# Reshaping a nanobody interface against a phage ABA sandwich protein

The target was a phage ABA sandwich domain-containing protein from a marine sediment metagenome, possibly a single domain of it: MTSEQIARVRSEVEFSIKCEKEDIPIEGNVWAMGGNADDDLAAEALVRSGLESGNPWAWCCVKVTAKWRELEASDYLGACTYESEAEFYAEGGYFQDMQSEALATLLDLIENVQI

The starting binder was a 123-residue nanobody: QVQLQESGGGLVQAGGSLRLSCTASGRFFSRYTMGWFRQAPGKDREFVAAINGRDGLADNAGSVKGRFTISRDNAKNTVYLQMNSLKPEDTAVYYCAATRARGRRDADWYDYWGQGTQVTVSS

Co-folded model of the target and the binder:
């Protein structure tokens, strides 16, 4: 694709986010600051408490979708733990990287269908 | 898609040190959790170490804690395993692996794997 074609897609692309249920078990998969068994168990308990209180962002698989016209591509980030959707959107976090990955995949799809 | 290439393996005497490198091809290396696994002849593949993407938190298997250090250089798309105080029990093929933060110790949750590099520790 030319630089002009890429710029057009970037100007027209729409992004969306979903917080999906995480199938990865919580046990053994929560990162804690101290890096020891007691800190890991405490972090796991906080994750479980967040889910029990009705916060789906406490343990989720985040999906970011880039859509252009009839084409779309997605990127996924599993085993996520956040207090809220707003925390996921924060500058310097994973959201911007995931947008870039989803867009890159979308651009590859566009090139493969000769648009 | 990520392609992984290990290097730095070899023969070393017990008590010695070795540094493994794993270079990733592909975009957005900084968001992947990178892991090192090893497999000795006749044994199952076992977790060695992992390092989280953007916040850089690391986890080591108990058998290597204090001796091995995982680190990453996101500018070079490279993860390292510094191995000190090597023992004959550390002899194995070492594999680099990557995942989109879906797990850290369980090999089943890693999506991408390198071809492996042999480390042999003589007594």
């Amino acid at each position: 694709m030319t630089s002009e074609q890429i710029a057009r897609v970037r100007s027209e692309v729409e992004f969306s986010i979903k917080c999906e249920k995480e199938d990865i078990p919580i046990e053994g998969n929560v990162w804690a600051m101290g890096g020891n068994a007691d800190d890991d168990l405490a972090a796991e308990a906080l994750v479980r408490s967040g889910l029990e209180s009705g916060n789906p962002w406490a343990w989720c698989c985040v999906k970011v979708t880039a859509k252009w016209r009839e084409l779309e591509a997605s990127d996924y980030l599993g085993a996520c733990t956040y207090e809220s959707e707003a925390e996921f959107y924060a500058e310097g976090g994973y959201f911007q990287d995931m947008q870039s990955e989803a867009l890159a995949t979308l651009l590859d799809l566009i090139e493969n269908v000769q648009i | 898609q990520v392609q992984l290439q290990e290097s730095g393996g070899g023969l070393v005497q017990a008590g010695g040190s070795l540094r493994l490198s794993c270079t990733a091809s592909g975009r957005f290396f900084s968001r992947y959790t990178m892991g090192w696994f090893r497999q000795a002849p006749g044994k199952d593949r076992e977790f060695v170490a992992a390092i989280n993407g953007r916040d850089g938190l690391a986890d080591n298997a108990g058998s290597v804690k204090g001796r091995f250090t995982i680190s990453r250089d996101n500018a070079k798309n490279t993860v390292y395993l510094q191995m000190n105080s090597l023992k004959p029990e550390d002899t194995a093929v070492y594999y680099c692996a990557a995942t989109r933060a879906r797990g850290r110790r369980d090999a089943d949750w890693y999506d991408y794997w390198g071809q492996g590099t042999q480390v042999t520790v003589s007594s």

The site combined an acidic helical face around the target's Tyr94, a strand carrying Asp75, and loops bearing Ile24, Trp31 and Gly78. All three of the nanobody's binding loops, CDR1, CDR2 and CDR3, reached it. Numbering runs sequentially along each chain, not by an antibody scheme.

Every structure and binding change here was computed by a model, not measured. Each round was compared with the baseline, the best design up to that point.

## CDR2 and the surface around the target's Trp31

The first round changed binder isoleucine 51, which only grazed the target's Trp31, to histidine. The predicted outcome was a loss of binding, and the baseline stayed. The model could not place the variant reliably. So marginal a contact hardly explained this, but a polar ring may have fitted poorly within the nanobody itself.

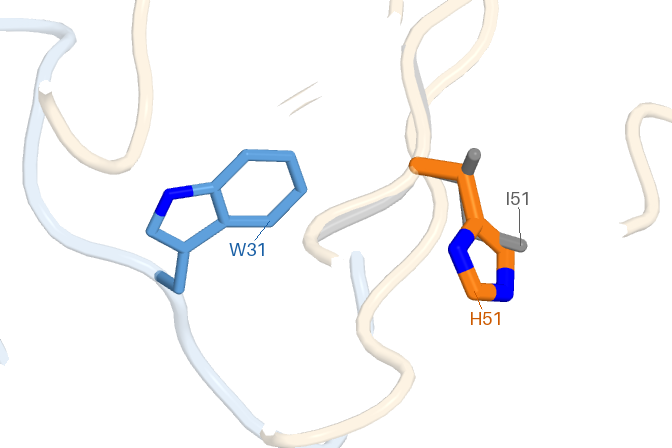
Isoleucine 51 to histidine, overlaid on the baseline pose near the target's Trp31, with the old side chain gray, the new one orange and target residues blue. These views use one predicted model apiece and draw its polar contacts as dashes; the discussion ignores those that don't recur across predictions.

Round two combined asparagine 52 to isoleucine with arginine 100 to serine. Asn52 had packed on the target's Trp31 and hydrogen-bonded to Tyr94. Arg100, in CDR3, had formed salt bridges with the target's Asp75 and Glu101 and a backbone hydrogen bond with Gly78. Following these substitutions, the complex showed impaired predicted binding, and both were dropped. No dependable pose emerged. Losing a positive charge beside acidic residues was a plausible cause, though the two effects could not be separated.

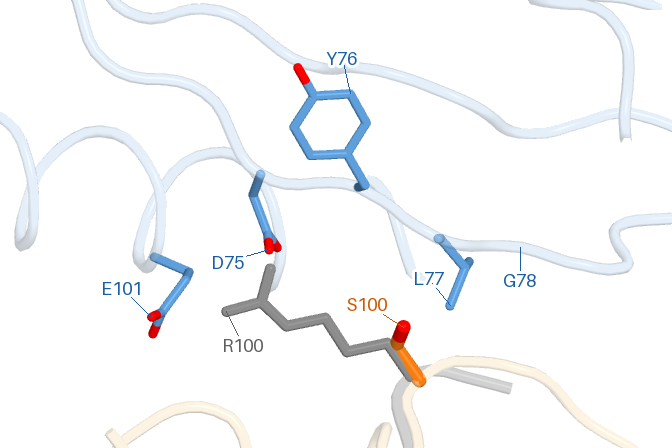
Arginine 100 to serine, overlaid on the baseline pose, with the target's Asp75, Gly78 and Glu101.

Round three changed leucine 57, which lay against the target's Trp31 and Met33, to lysine. Predicted binding afterwards was weaker, so leucine stayed. The variant's position was uncertain, but a charged amine probably suited this greasy patch less well than a compact hydrocarbon.

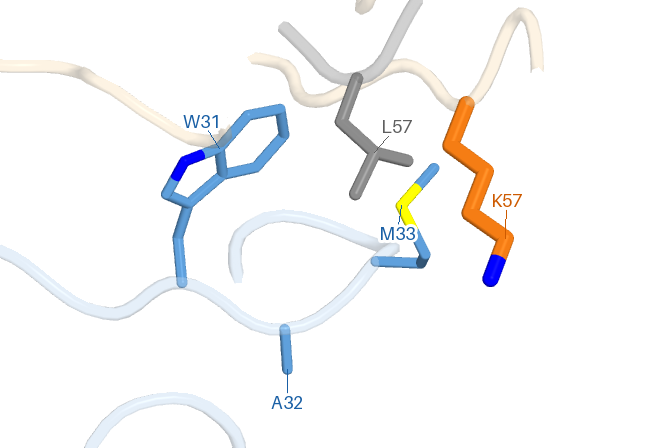
Leucine 57 to lysine beside the target's Trp31 and Met33.

## The helical face and the neighboring strand

Round four changed arginine 31 to leucine and arginine 54 to histidine. In CDR1, Arg31 had paired with the target's Asp75, hydrogen-bonded to the Tyr76 backbone and packed on Tyr94. In CDR2, Arg54 had lain along the target's Gly93 and Tyr94, bonding to Gly92 and Tyr94 and forming a salt bridge with Asp97. With both applied, binding was predicted to be enhanced, and this became the baseline.

Leu31 packed on the target's Tyr94, Asp97 and Met98, while His54 hydrogen-bonded to Gly93, Tyr94 and Asp97. Elsewhere, binder Arg102 gained a bond to the target's Tyr82, and binder Arg100 exchanged its bridge to Glu101 for a bond to Tyr76. Shorter side chains may have seated the loops better on the helix, but neither substitution could be credited alone.

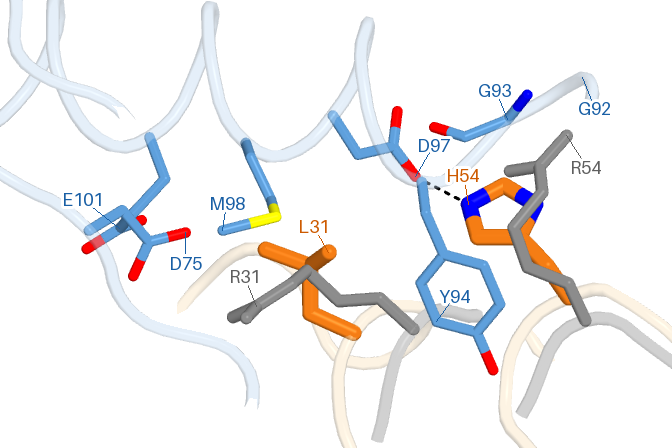
Arginine 31 to leucine and arginine 54 to histidine, with the target's Asp75, Gly93, Tyr94, Asp97 and Met98.

Round five paired arginine 27 to methionine with glycine 53 to tyrosine. Arg27 had bridged to the target's Glu101 and Asp108 and touched Ala104 and Thr105. The Gly53 backbone had hydrogen-bonded to the target's Tyr94. The modelled outcome was a large loss of binding, and the pair was discarded. There was no trustworthy pose to inspect, but a ring might have crowded the close approach that glycine allowed.

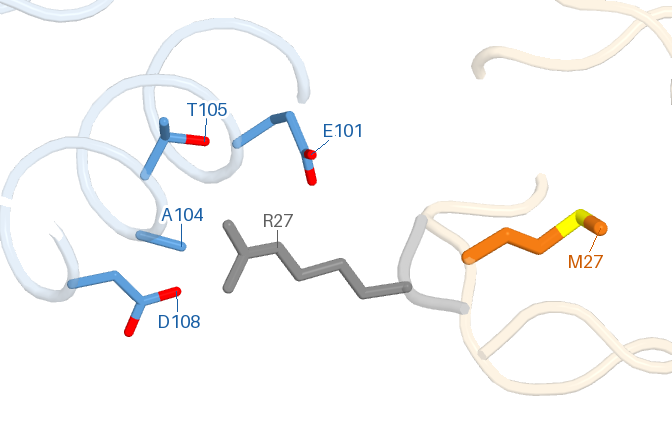
Arginine 27 to methionine near the target's Glu101, Ala104, Thr105 and Asp108.

Round six changed arginine 100 to lysine. The arginine had held the target's Asp75 by a salt bridge and hydrogen-bonded to the backbones of Tyr76 and Gly78. Following the substitution, the complex showed improved predicted binding, and lysine was carried forward. Lys100 gave up the Tyr76 bond, kept the other links and also packed against Asp75. A slimmer cation apparently fitted better while preserving the charge pair.

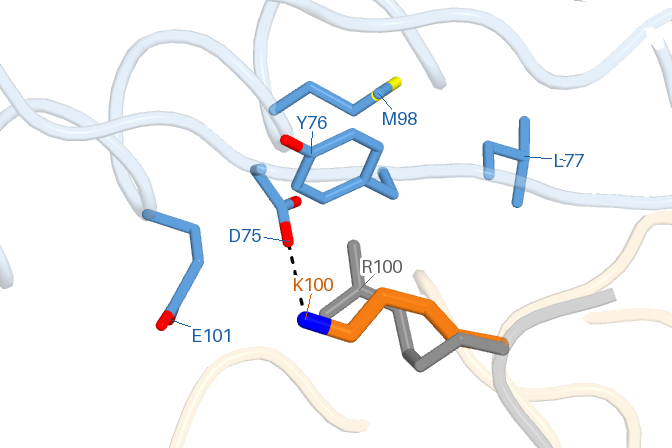
Arginine 100 to lysine beside the target's Asp75, Tyr76 and Leu77.

## Between the target's Leu77 and Tyr94

Round seven combined histidine 54 to serine with arginine 102 to isoleucine. His54 had rested on the target's Gly93 and Tyr94. Arg102 had packed among the target's Leu77, Cys80, Tyr82 and Tyr94, hydrogen-bonded to Tyr82 and the Gly78 backbone, and bridged to Glu91. Predicted binding afterwards was much weaker, and neither substitution was kept. The model found no convincing arrangement. Serine may have been too small to cover the helix, or isoleucine's early branch awkward beside the backbone bond.

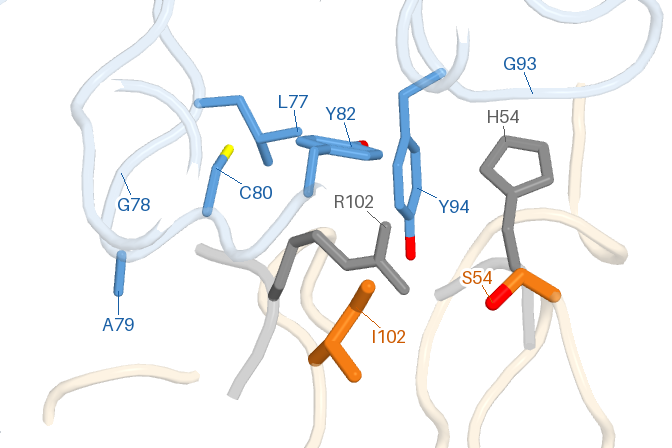
Histidine 54 to serine and arginine 102 to isoleucine, with the target's Leu77, Cys80, Tyr82, Gly93 and Tyr94.

Round eight changed the same arginine 102, alone, to leucine. With it applied, binding was expected to be maintained, and the baseline stood. Leu102 lost the target's Tyr82 and Glu91 but still packed on Leu77, Cys80 and Tyr94 and bonded to Gly78. Packing therefore seemed more important here than charge.

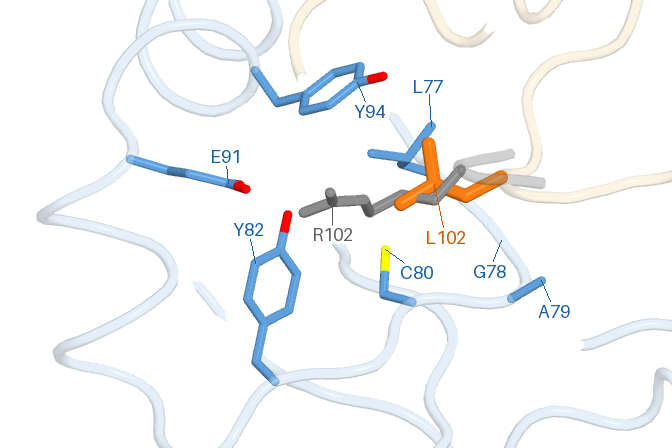
Arginine 102 to leucine among the target's Leu77, Cys80, Tyr82, Glu91 and Tyr94.

## CDR1 and CDR2 along the helix

Round nine changed both arginine 27 and glycine 53 to histidine. The former had paired with the target's Glu101 and Asp108, and the latter had bonded to Tyr94. The computed outcome was a large loss of binding, so the baseline was retained. His27 made no lasting contact, and His53 merely brushed the target's Tyr94 and Asp97, without the backbone bond. Crowding at position 53 was again plausible, although the salt bridges had vanished too.

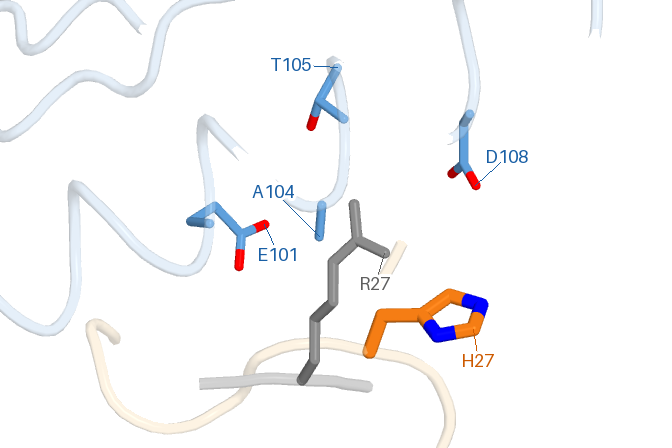
Arginine 27 to histidine near the target's Glu101, Thr105 and Asp108.

Round ten paired phenylalanine 28 to glutamine with isoleucine 51 to threonine. Phe28 had packed on the target's Ser100 and Glu101, while Ile51 grazed Trp31. Following these substitutions, the complex showed essentially unchanged predicted binding, and neither was adopted. Gln28 lay on the target's Asp97 and Glu101, suggesting that this polar surface needed no aromatic ring. Thr51 remained peripheral and, being branched like isoleucine, perhaps fitted where histidine had not.

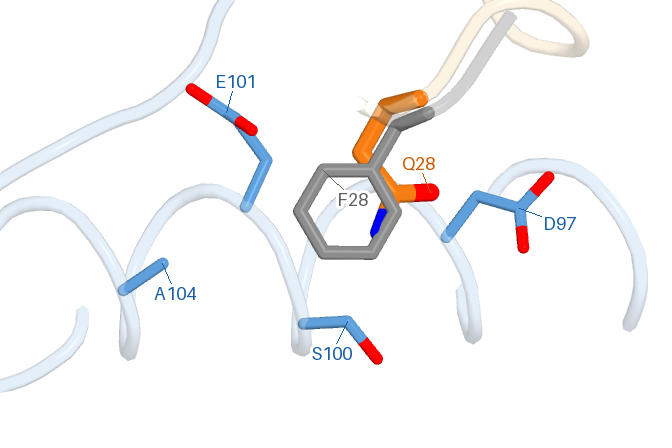
Phenylalanine 28 to glutamine above the target's Asp97, Ser100 and Glu101.

## The target's loops around Ile24 and Trp31

Round eleven changed aspartate 59 to glutamate and arginine 104 to valine. Asp59 had packed on the target's Trp31, close to the like-charged Asp40. Arg104 by then packed only on the target's Ile24. Predicted binding afterwards was stronger, and the pair entered the baseline.

Glu59 kept both the packing and the unfavorable acidic neighbor, while Val104 lightly touched the target's Ile24, Asn29, Trp31 and Ala79. Binder Arg105 and Trp109 gained packing on the target's Gly28 and Asp23, respectively. CDR3 may have settled closer, but the contacts did not reveal which substitution was responsible.

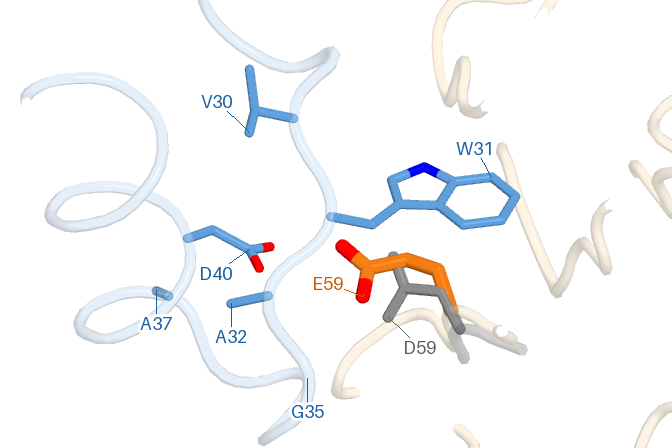
Aspartate 59 to glutamate near the target's Trp31 and Asp40.

Round twelve changed tryptophan 109, the CDR3 residue covering the target's Asp23, Ile24 and Pro25, to glutamate. With it applied, binding was predicted to be sharply reduced, and tryptophan stayed. The variant could not be positioned with confidence. Glutamate probably both removed a broad hydrophobic contact and brought negative charge toward the target's Asp23.

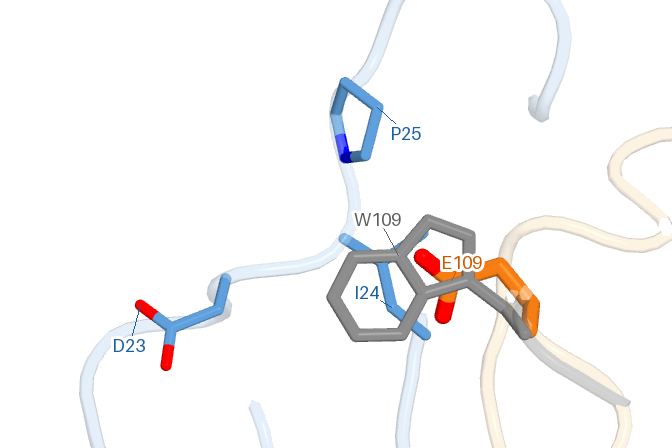
Tryptophan 109 to glutamate, overlaid on the baseline pose, with the target's Asp23, Ile24 and Pro25.

## The CDR1 edge and the flanks of CDR2

Round thirteen paired phenylalanine 28, which sat on the target's Ser100 and Glu101, to leucine with isoleucine 51, barely reaching Trp31, to valine. The predicted outcome was no real change in binding, and the baseline held. Leu28 covered the same target residues plus Asp97, and Val51 stayed marginal. These conservative replacements seemed to preserve the fit.

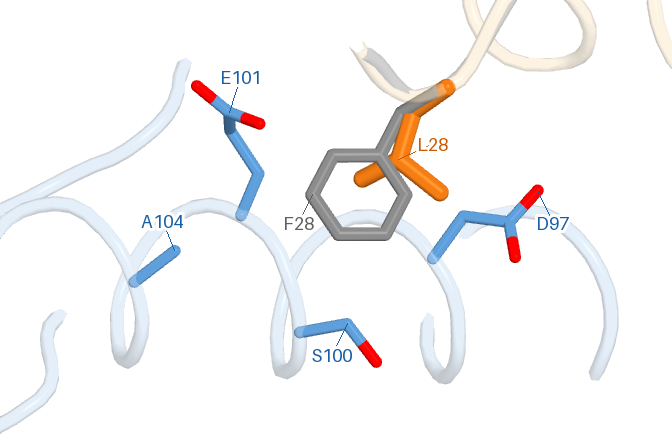
Phenylalanine 28 to leucine beside the target's Asp97, Ser100 and Glu101.

Round fourteen changed arginine 27 to histidine and leucine 31 to glutamate. Arg27 had still bridged to the target's Glu101 and Asp108, and Leu31 had packed on Asp97, Met98 and Glu101. Following these substitutions, modelled binding was about the same, and both were left behind.

His27 again had no stable partner. Glu31 packed on and bonded to the target's Asp97 but sat near the like charges of Asp75 and Glu101. Binder Lys100 gained a salt bridge to Glu101, perhaps compensating. Since His27 was tolerated here, replacing Gly53 became the likelier cause of the loss in round nine.

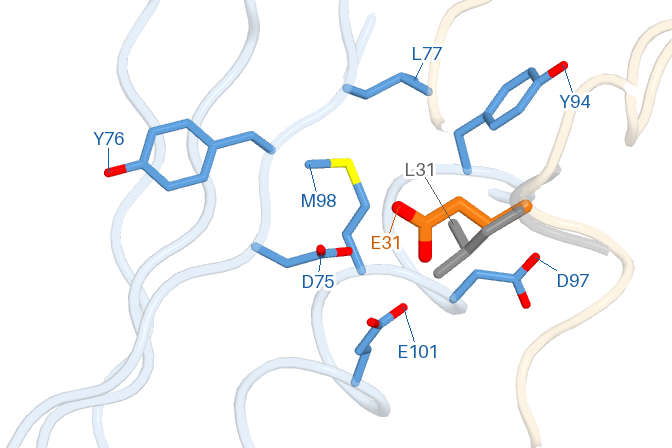
Leucine 31 to glutamate among the target's Asp75, Asp97, Met98 and Glu101.

Round fifteen combined arginine 27 to serine, removing the same salt bridges, with asparagine 52 to methionine. Asn52 by then only skimmed the target's Trp31 and Tyr94. Predicted binding afterwards was much the same, so the baseline remained. Ser27 had no consistent contact, Met52 packed on the target's Trp31, and binder Lys100 again picked up Glu101. The Arg27 bridges appeared replaceable, at least alongside these changes.

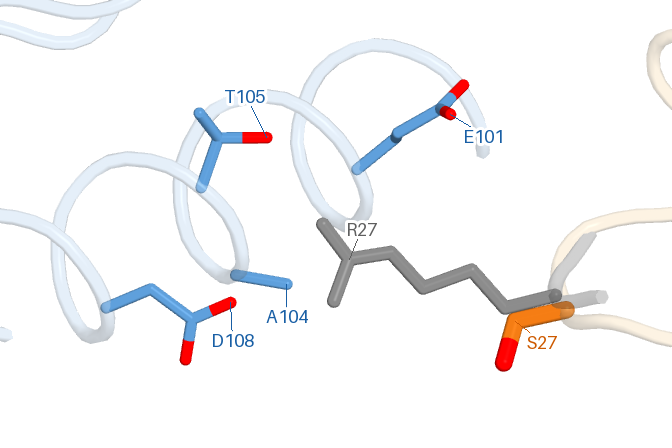
Arginine 27 to serine near the target's Glu101 and Asp108.

Round sixteen changed alanine 58, at the fringe of the target's Trp31, to threonine. With it applied, binding was expected to be maintained, and alanine was kept. Thr58 just brushed the target's Trp31 and Gly35, while binder Leu57 lost its packing on Trp31. The position seemed to offer room but little to grip.

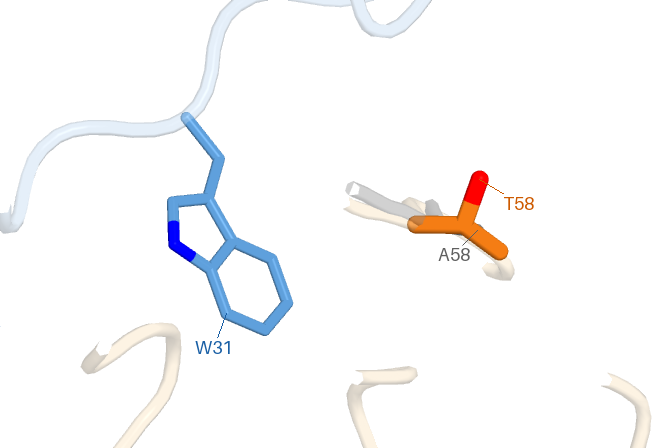
Alanine 58 to threonine beside the target's Trp31.

## The resulting interface

The best design overall was the baseline from round eleven: QVQLQESGGGLVQAGGSLRLSCTASGRFFSLYTMGWFRQAPGKDREFVAAINGHDGLAENAGSVKGRFTISRDNAKNTVYLQMNSLKPEDTAVYYCAATKARGVRDADWYDYWGQGTQVTVSS

It carried Leu31, His54, Glu59, Lys100 and Val104. Its predicted binding was far stronger than that of the starting nanobody, and the model was confident in its interface.

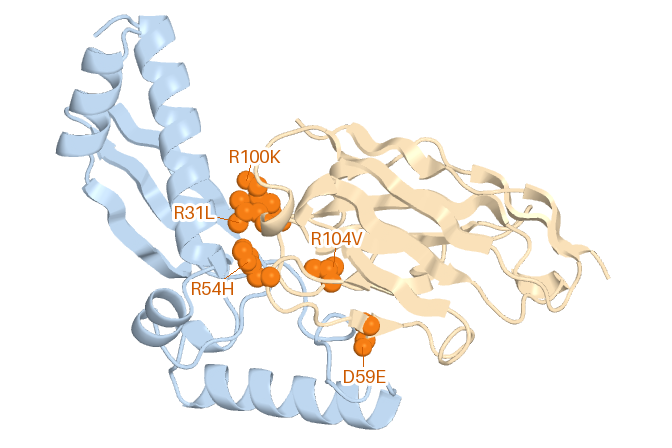
The whole final complex, with the target pale blue, the binder pale orange and side chains that differ from the start as orange spheres.

The predictions favored a binder with hydrophobic cover on the target's loops: Leu57 on Trp31 and Met33, and Trp109 on Ile24 and Pro25. They favored a positive charge at binder position 100 facing the target's Asp75, with lysine ahead of arginine, and arginine or leucine at 102 to pack against Leu77, Cys80 and Tyr94. On the helix, they favored glycine at binder position 53 and histidine at 54, although that evidence came from paired substitutions, as did the support for Leu31, Glu59 and Val104.

Binder positions 27, 28, 31 and 58 tolerated alternatives, and 51 accepted small branched residues. The predictions argued against lysine at 57, glutamate at 109, histidine at 51 and, probably, any bulky ring at 53. Acidic as this target was, they favored close fit and a well-placed cation over an abundance of arginines.